Designing a minibinder against ComFB

A lone tyrosine stands among leucines and charged side chains at a mostly helical site on the target, competence protein ComFB from Eubacteriales. All structures and binding changes here are computed, not measured.

Target sequence: MSRFKEQQKGKNMNTYHNVMETLVLQMLDEMWDTLDCCKCEKCKMDIIACTLNQLHPKYVVTKEGELYARLCELNNEHEIEIVIALTKAIKVVKDNPKHDE

Starting binder, 74 residues: SPLFKKAELKEFRRQAKRISKRYGRNFEEGVEPPEDEEVARRGIRELLEYVKSNPMSRFQKRLLIDQLEFMLSQ

Folding the sequences together gives this model.
Amino acid sequence: MSRFKEQQKGKNMNTYHNVMETLVLQMLDEMWDTLDCCKCEKCKMDIIACTLNQLHPKYVVTKEGELYARLCELNNEHEIEIVIALTKAIKVVKDNPKHDE
Amino acid sequence: SPLFKKAELKEFRRQAKRISKRYGRNFEEGVEPPEDEEVARRGIRELLEYVKSNPMSRFQKRLLIDQLEFMLSQ
Repeated sequence: MSRFKEQQKGKNMNTYHNVMETLVLQMLDEMWDTLDCCKCEKCKMDIIACTLNQLHPKYVVTKEGELYARLCELNNEHEIEIVIALTKAIKVVKDNPKHDE
Repeated sequence: SPLFKKAELKEFRRQAKRISKRYGRNFEEGVEPPEDEEVARRGIRELLEYVKSNPMSRFQKRLLIDQLEFMLSQ
């Protein structure tokens, strides 16, 4: 996980964080190379934002809360919801890229 | 395909809570870590070994192991 691994691993956990951002980034990283879409930073950010706006956020404050949220939120129903949201977002951005706006 | 069957996930959560309580760590959201850092670290190591040895998807293993190893590096 290199291009989608964020600073959370090396960061102080004194601020709130939406676990769904971590899950979406990690899932997108696993499928990125196989996607038939524009790979520019704007399209990547549009895909991420569009995906996150379809999902119910799960905010945590501590590294222990992060672990608990990952333990509790990772199941087949939630994973499928993320895949569906990602697939919809990828299609939307692929069909109407906004990288020149 | 699913990360876990429902029964396996429920059992995993119960084991994680029991391990946490035995070593003075509560993994519930918003709960402060134990005062004894060595007790807390031992609980994290035991849970890490449990995750590595349990059947679960590559996606979930990656996410759980990454977080557990991060906590041990602190």

Every swap is made in the binder. Each design is built from and compared with the working design, the best so far, initially the starting binder.

Problem. Binder loop residue L3 grazes target N76 and E79, while F59 in helix 3 rests against target Q26, M27 and L74. What is the expected affinity change for L3→Y/F59→N?

Solution. A large decrease, with no reliable bound structure. Losing the phenyl ring may be responsible, but the two swaps are not separated here.

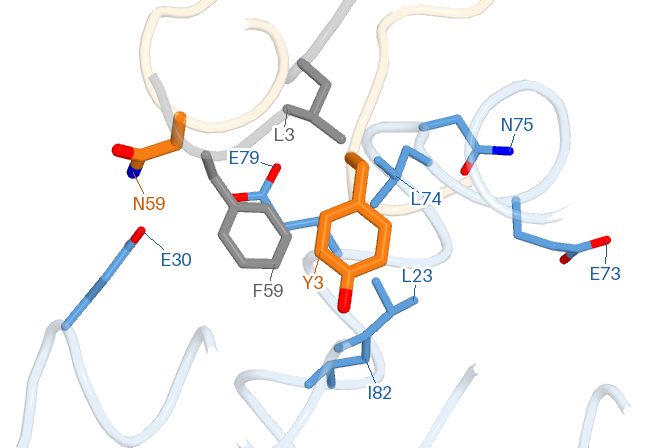
L3→Y/F59→N near target L23, E30, L74 and E79, with old side chains gray, new ones orange and target residues blue. In every panel, a dashed line is a polar contact in that particular model; a bond that most other predictions lack is treated as absent in the text.

Problem. Binder M71, in helix 3, lies against target K63, E64 and L67. Is M71→V predicted to weaken the interaction?

Solution. Yes, greatly, and the binder cannot be placed with confidence. Short, branched valine probably lacks methionine's reach, and it suits a helix less well.

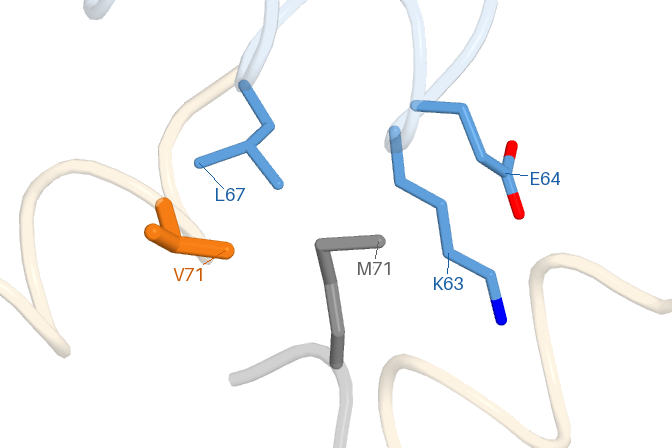
M71→V beside target K63, E64 and L67.

Problem. Binder F12, in helix 1, touches target L71. Report the expected binding outcome of F12→M relative to the working design.

Solution. Likely severely impaired, with no dependable complex to inspect. Both residues are hydrophobic, so the ring's shape or rigidity may matter.

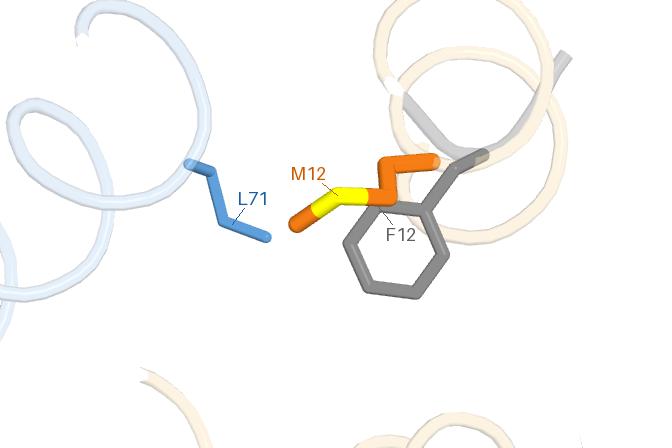
F12→M beside target L71.

Problem. Binder loop residue R25 leans on target E64 and forms a salt bridge with it. Does R25→Y give better modelled binding?

Solution. Yes, predicted binding goes up, and the swap is kept. Tyrosine lies against target E64 and hydrogen-bonds to it, perhaps offering a firmer surface than flexible arginine.

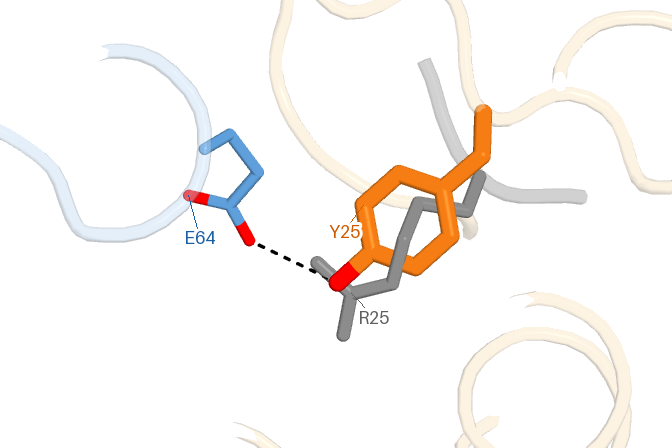
R25→Y beside target E64.

Problem. In helix 3, binder R58 makes a salt bridge with target E30. Can you tell whether R58→Y improves predicted affinity?

Solution. No, predicted affinity drops. Tyrosine still touches target E30, but a neutral ring apparently cannot replace the attraction between opposite charges.

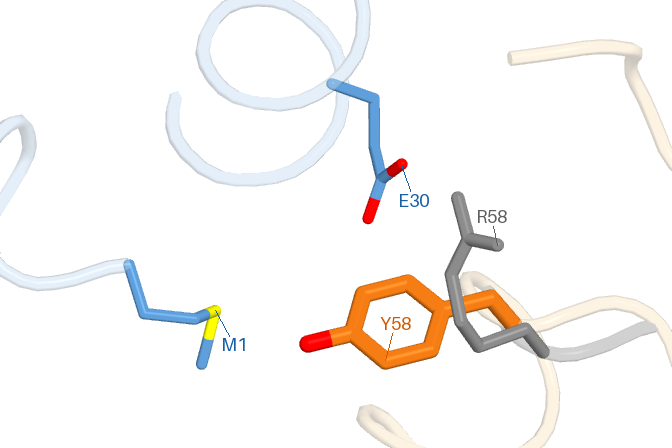
R58→Y with target M1 and E30.

Problem. Binder F59 now sits against target Q26, M27 and E30. True or false: F59→G strengthens computed binding.

Solution. False; computed binding gets much weaker, and no convincing arrangement emerges. Glycine removes the side chain and may also loosen helix 3. This fits the earlier loss involving asparagine here.

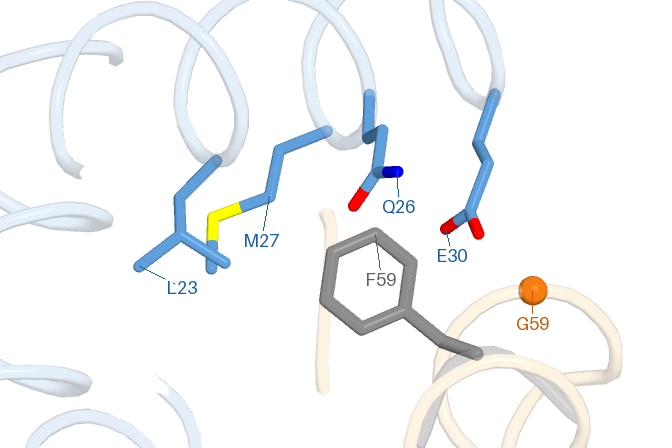
F59→G with target L23, Q26, M27 and E30.

Problem. Binder Q67, in helix 3, hydrogen-bonds to the backbone of target K63 and contacts target E66, L67 and R70. What affinity change is expected for Q67→A?

Solution. A large decrease, leaving the binder's position uncertain. Alanine's methyl group cannot make that hydrogen bond and probably leaves the surrounding space unfilled.

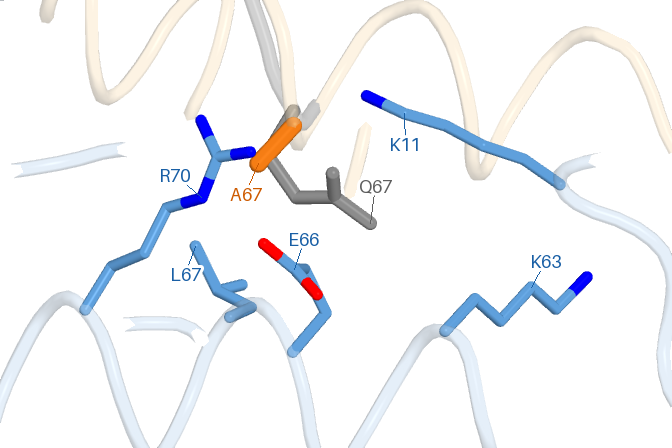
Q67→A among target K63, E66, L67 and R70.

Problem. In the binder's loops, F4 touches target L74, and F27 touches target E64, L67 and Y68. Does F4→L/F27→A weaken the modelled interaction?

Solution. Yes, it weakens sharply, with no trustworthy bound structure. Two aromatic rings disappear together, so either loss, or both, could be responsible.

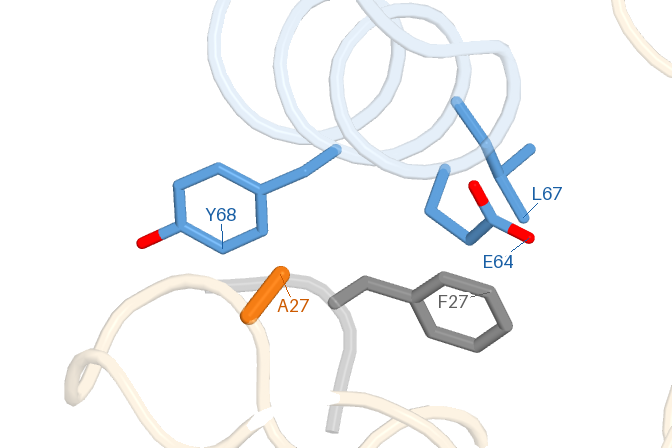
F27→A near target E64, L67 and Y68.

Problem. Binder L3 now contacts target M27, while binder loop residue V31 only brushes target E64. Report the expected binding outcome of L3→N/V31→I.

Solution. Likely comparable to the working design, so neither swap is kept. Neither new residue holds a steady target contact. Elsewhere, binder F59 gains a backbone hydrogen bond to target Q26, binder L63 meets target R70, and binder K6 leaves target N76. The swapped positions seem tolerant of these changes.

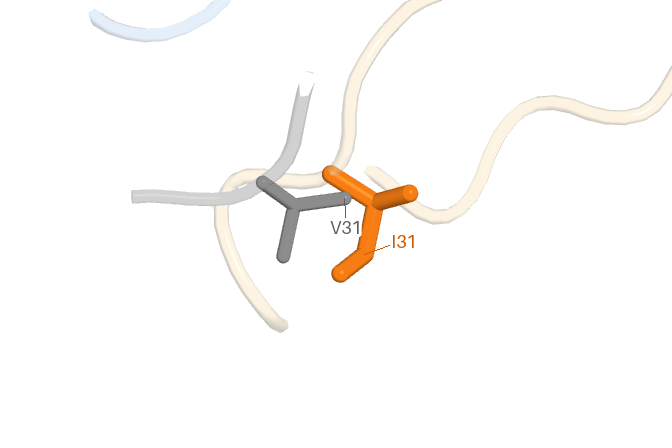
V31→I, with no target residue close enough to draw.

Problem. Binder F27 reaches from its loop to target E64, L67 and Y68. Does F27→A alone give better predicted binding?

Solution. No, it is predicted to bind far worse, without a clear placement. This swap is damaging even with binder F4 intact, probably because alanine cannot cover the target's leucine and tyrosine.

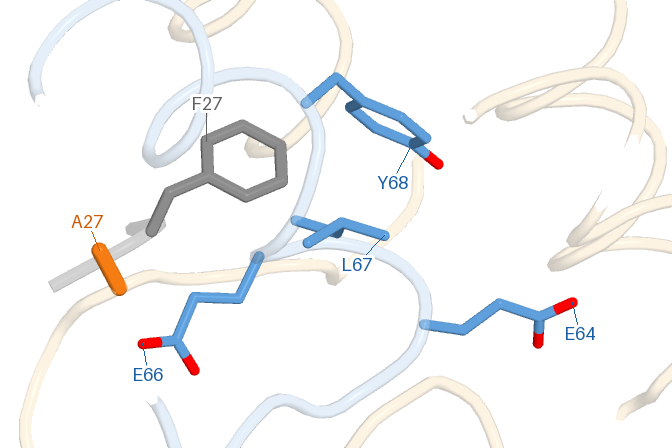
F27→A with target E64, E66, L67 and Y68.

Problem. Binder F59 contacts target Q26, M27 and E30, while binder Q67 bonds to the backbone of target K63 and touches target E66, L67 and R70. Would you expect F59→R/Q67→F to improve affinity?

Solution. No, expected affinity drops steeply, and the complex is unresolved. One swap puts charge in place of a ring, and the other replaces a hydrogen-bonding amide with nonpolar bulk. Either could explain the loss.

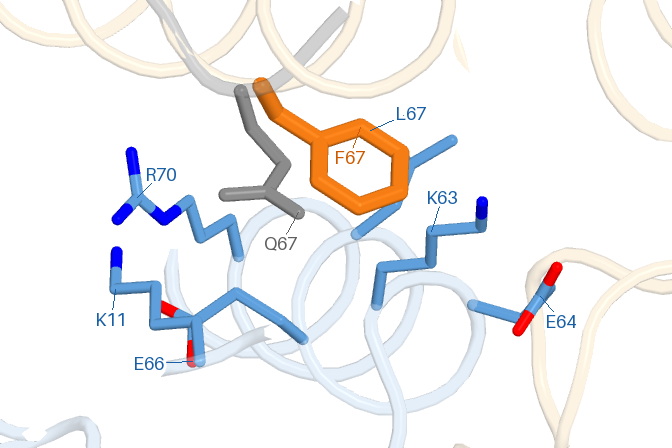
Q67→F near target K63, E66, L67 and R70.

Problem. Binder L63, in helix 3, nestles against target L23 and Q26 and makes a backbone hydrogen bond to target R70. True or false: L63→E strengthens predicted binding.

Solution. False; predicted binding gets far weaker, with no reliable fit. Burying a carboxylate beside target L23 is probably costly.

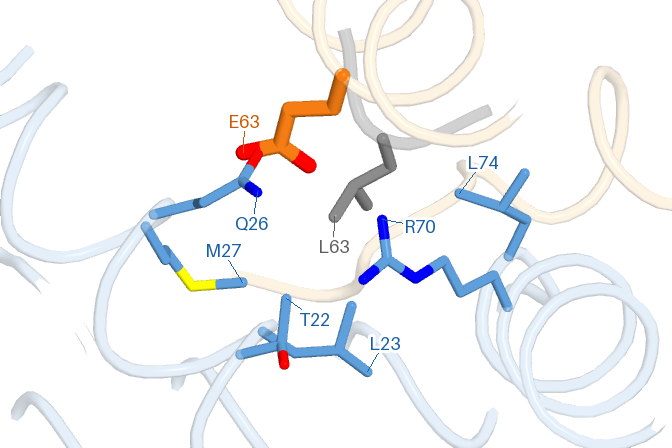
L63→E near target L23, Q26, M27, R70 and L74.

Problem. Binder R58 still pairs with the negative charge of target E30. What is the expected affinity change for R58→M?

Solution. A decrease. Methionine finds no lasting target contact, and binder K6 loses touch with target N76. Both neutral replacements at position 58 fall short, suggesting that the positive charge matters.

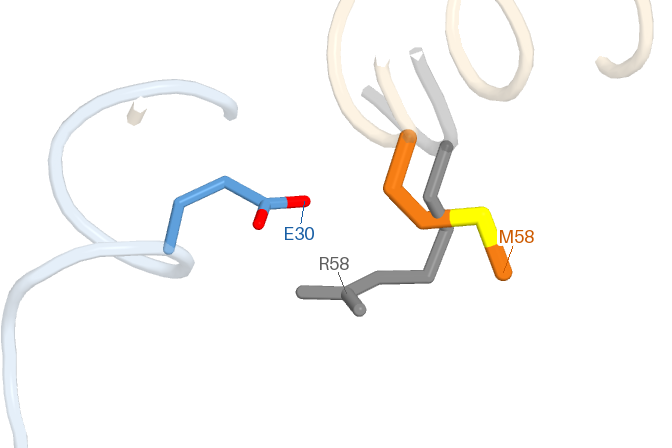
R58→M beside target E30.

Problem. Binder loop residues K5 and M56 have no consistent contact with the target. Does K5→S/M56→L weaken the computed interaction?

Solution. No, the computed interaction tightens greatly, and both swaps join the working design. Serine just grazes target N76, and leucine makes no steady contact. Binder K6 trades target N76 for a salt bridge with target E77, while binder R13 gains contact with target L71 and a hydrogen bond to the backbone of target L74. Binder F12 leaves target L71, and binder L63 leaves target Q26. Helix 1 may settle more favorably, but the swapped residues' own contacts do not explain the gain, and neither swap can be credited alone.

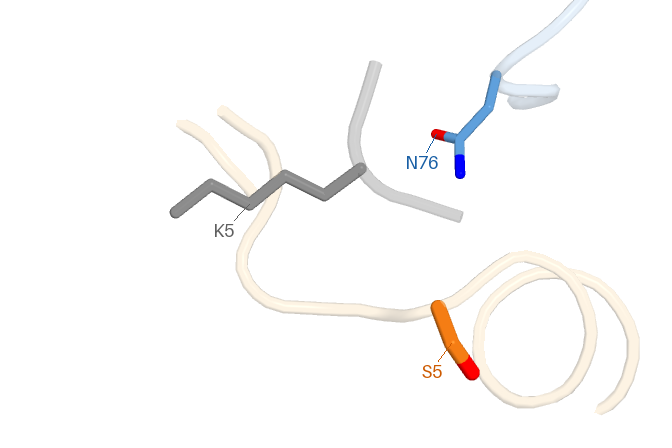
K5→S beside target N76.

Problem. Binder L9, in helix 1, touches target L74. Binder L63 now rests on target L23 and R70, keeping its backbone hydrogen bond to the latter. Report the expected binding outcome of L9→M/L63→H.

Solution. Likely much impaired relative to the working design, with no credible bound arrangement. Polar histidine may suit position 63 poorly, as glutamate seems to, though the swap at position 9 could contribute.

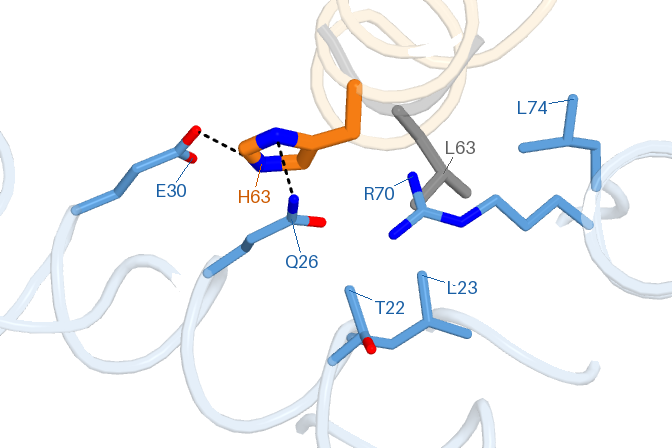
L63→H among target L23, Q26, R70 and L74.

Problem. Binder K17, in helix 1, lies against target Y68. Does K17→F give better modelled binding?

Solution. Yes, modelled binding goes up, and the swap is carried forward. Phenylalanine touches both target Y68 and L71, while binder R13 gives up its contact with the latter. A nonpolar ring plausibly matches this patch better than lysine does.

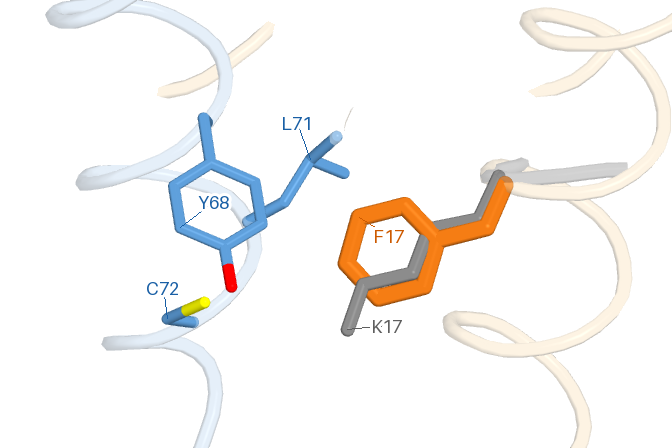
K17→F with target Y68, L71 and C72.

Problem. Binder loop residue F27 now contacts only target Y68. Can you say whether F27→E improves predicted affinity?

Solution. No, predicted affinity drops. Glutamate holds no steady target contact, and binder V31 loses its contacts with target G65 and Y68. The ring probably helps seat the loop, and a negative charge may be unwelcome near target E64.

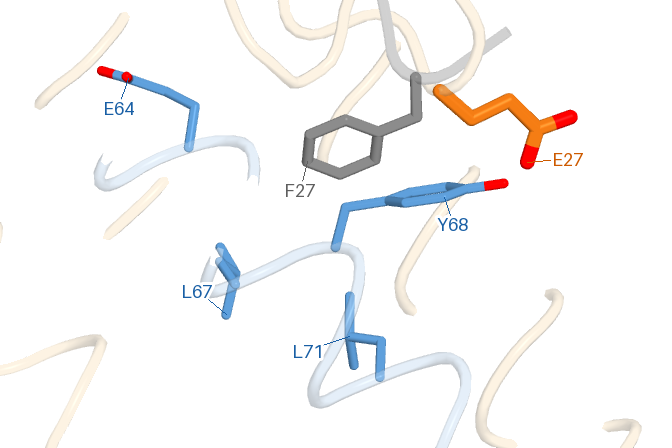
F27→E with target E64, L67, Y68 and L71.

The best design overall carries K5→S/K17→F/R25→Y/M56→L. It is predicted to bind far better than the starting binder, and its interface is modelled with confidence.

Final sequence: SPLFSKAELKEFRRQAFRISKRYGYNFEEGVEPPEDEEVARRGIRELLEYVKSNPLSRFQKRLLIDQLEFMLSQ

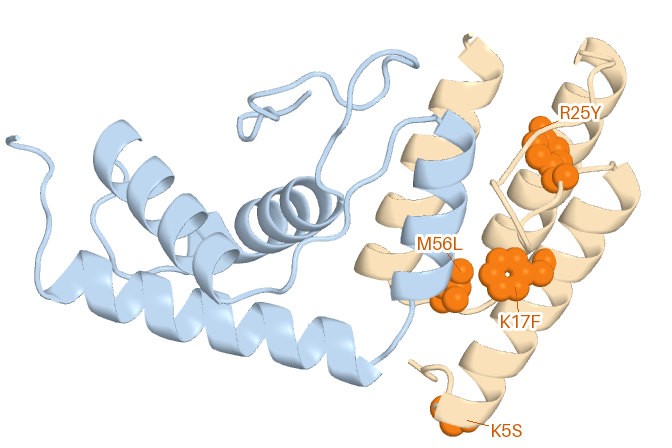
The whole final complex, with the target pale blue, the binder pale orange and the side chains that differ from the start as orange spheres.

The predictions favor a binder whose helix 3 presents an aromatic ring at position 59 to target Q26 and M27, a leucine at 63 to target L23 and R70, and a long methionine at 71 to target K63, E64 and L67. They also favor glutamine at binder position 67, bonded to the backbone of target K63, and arginine at 58, although in the final model it is binder R62 that forms salt bridges with target D29 and E30.

Outside that helix, the predictions favor aromatic binder residues: F12 by target L74, F17 across target Y68 and L71, Y25 against target E64, and F27 on target Y68. Binder S5 and L56 are favored as a pair, for reasons their contacts leave unclear. The binder swaps to avoid, by the same predictions, are those that remove the rings at 12, 27 or 59, shorten the side chains at 67 or 71, put a charged or polar group at 63, or neutralize 58.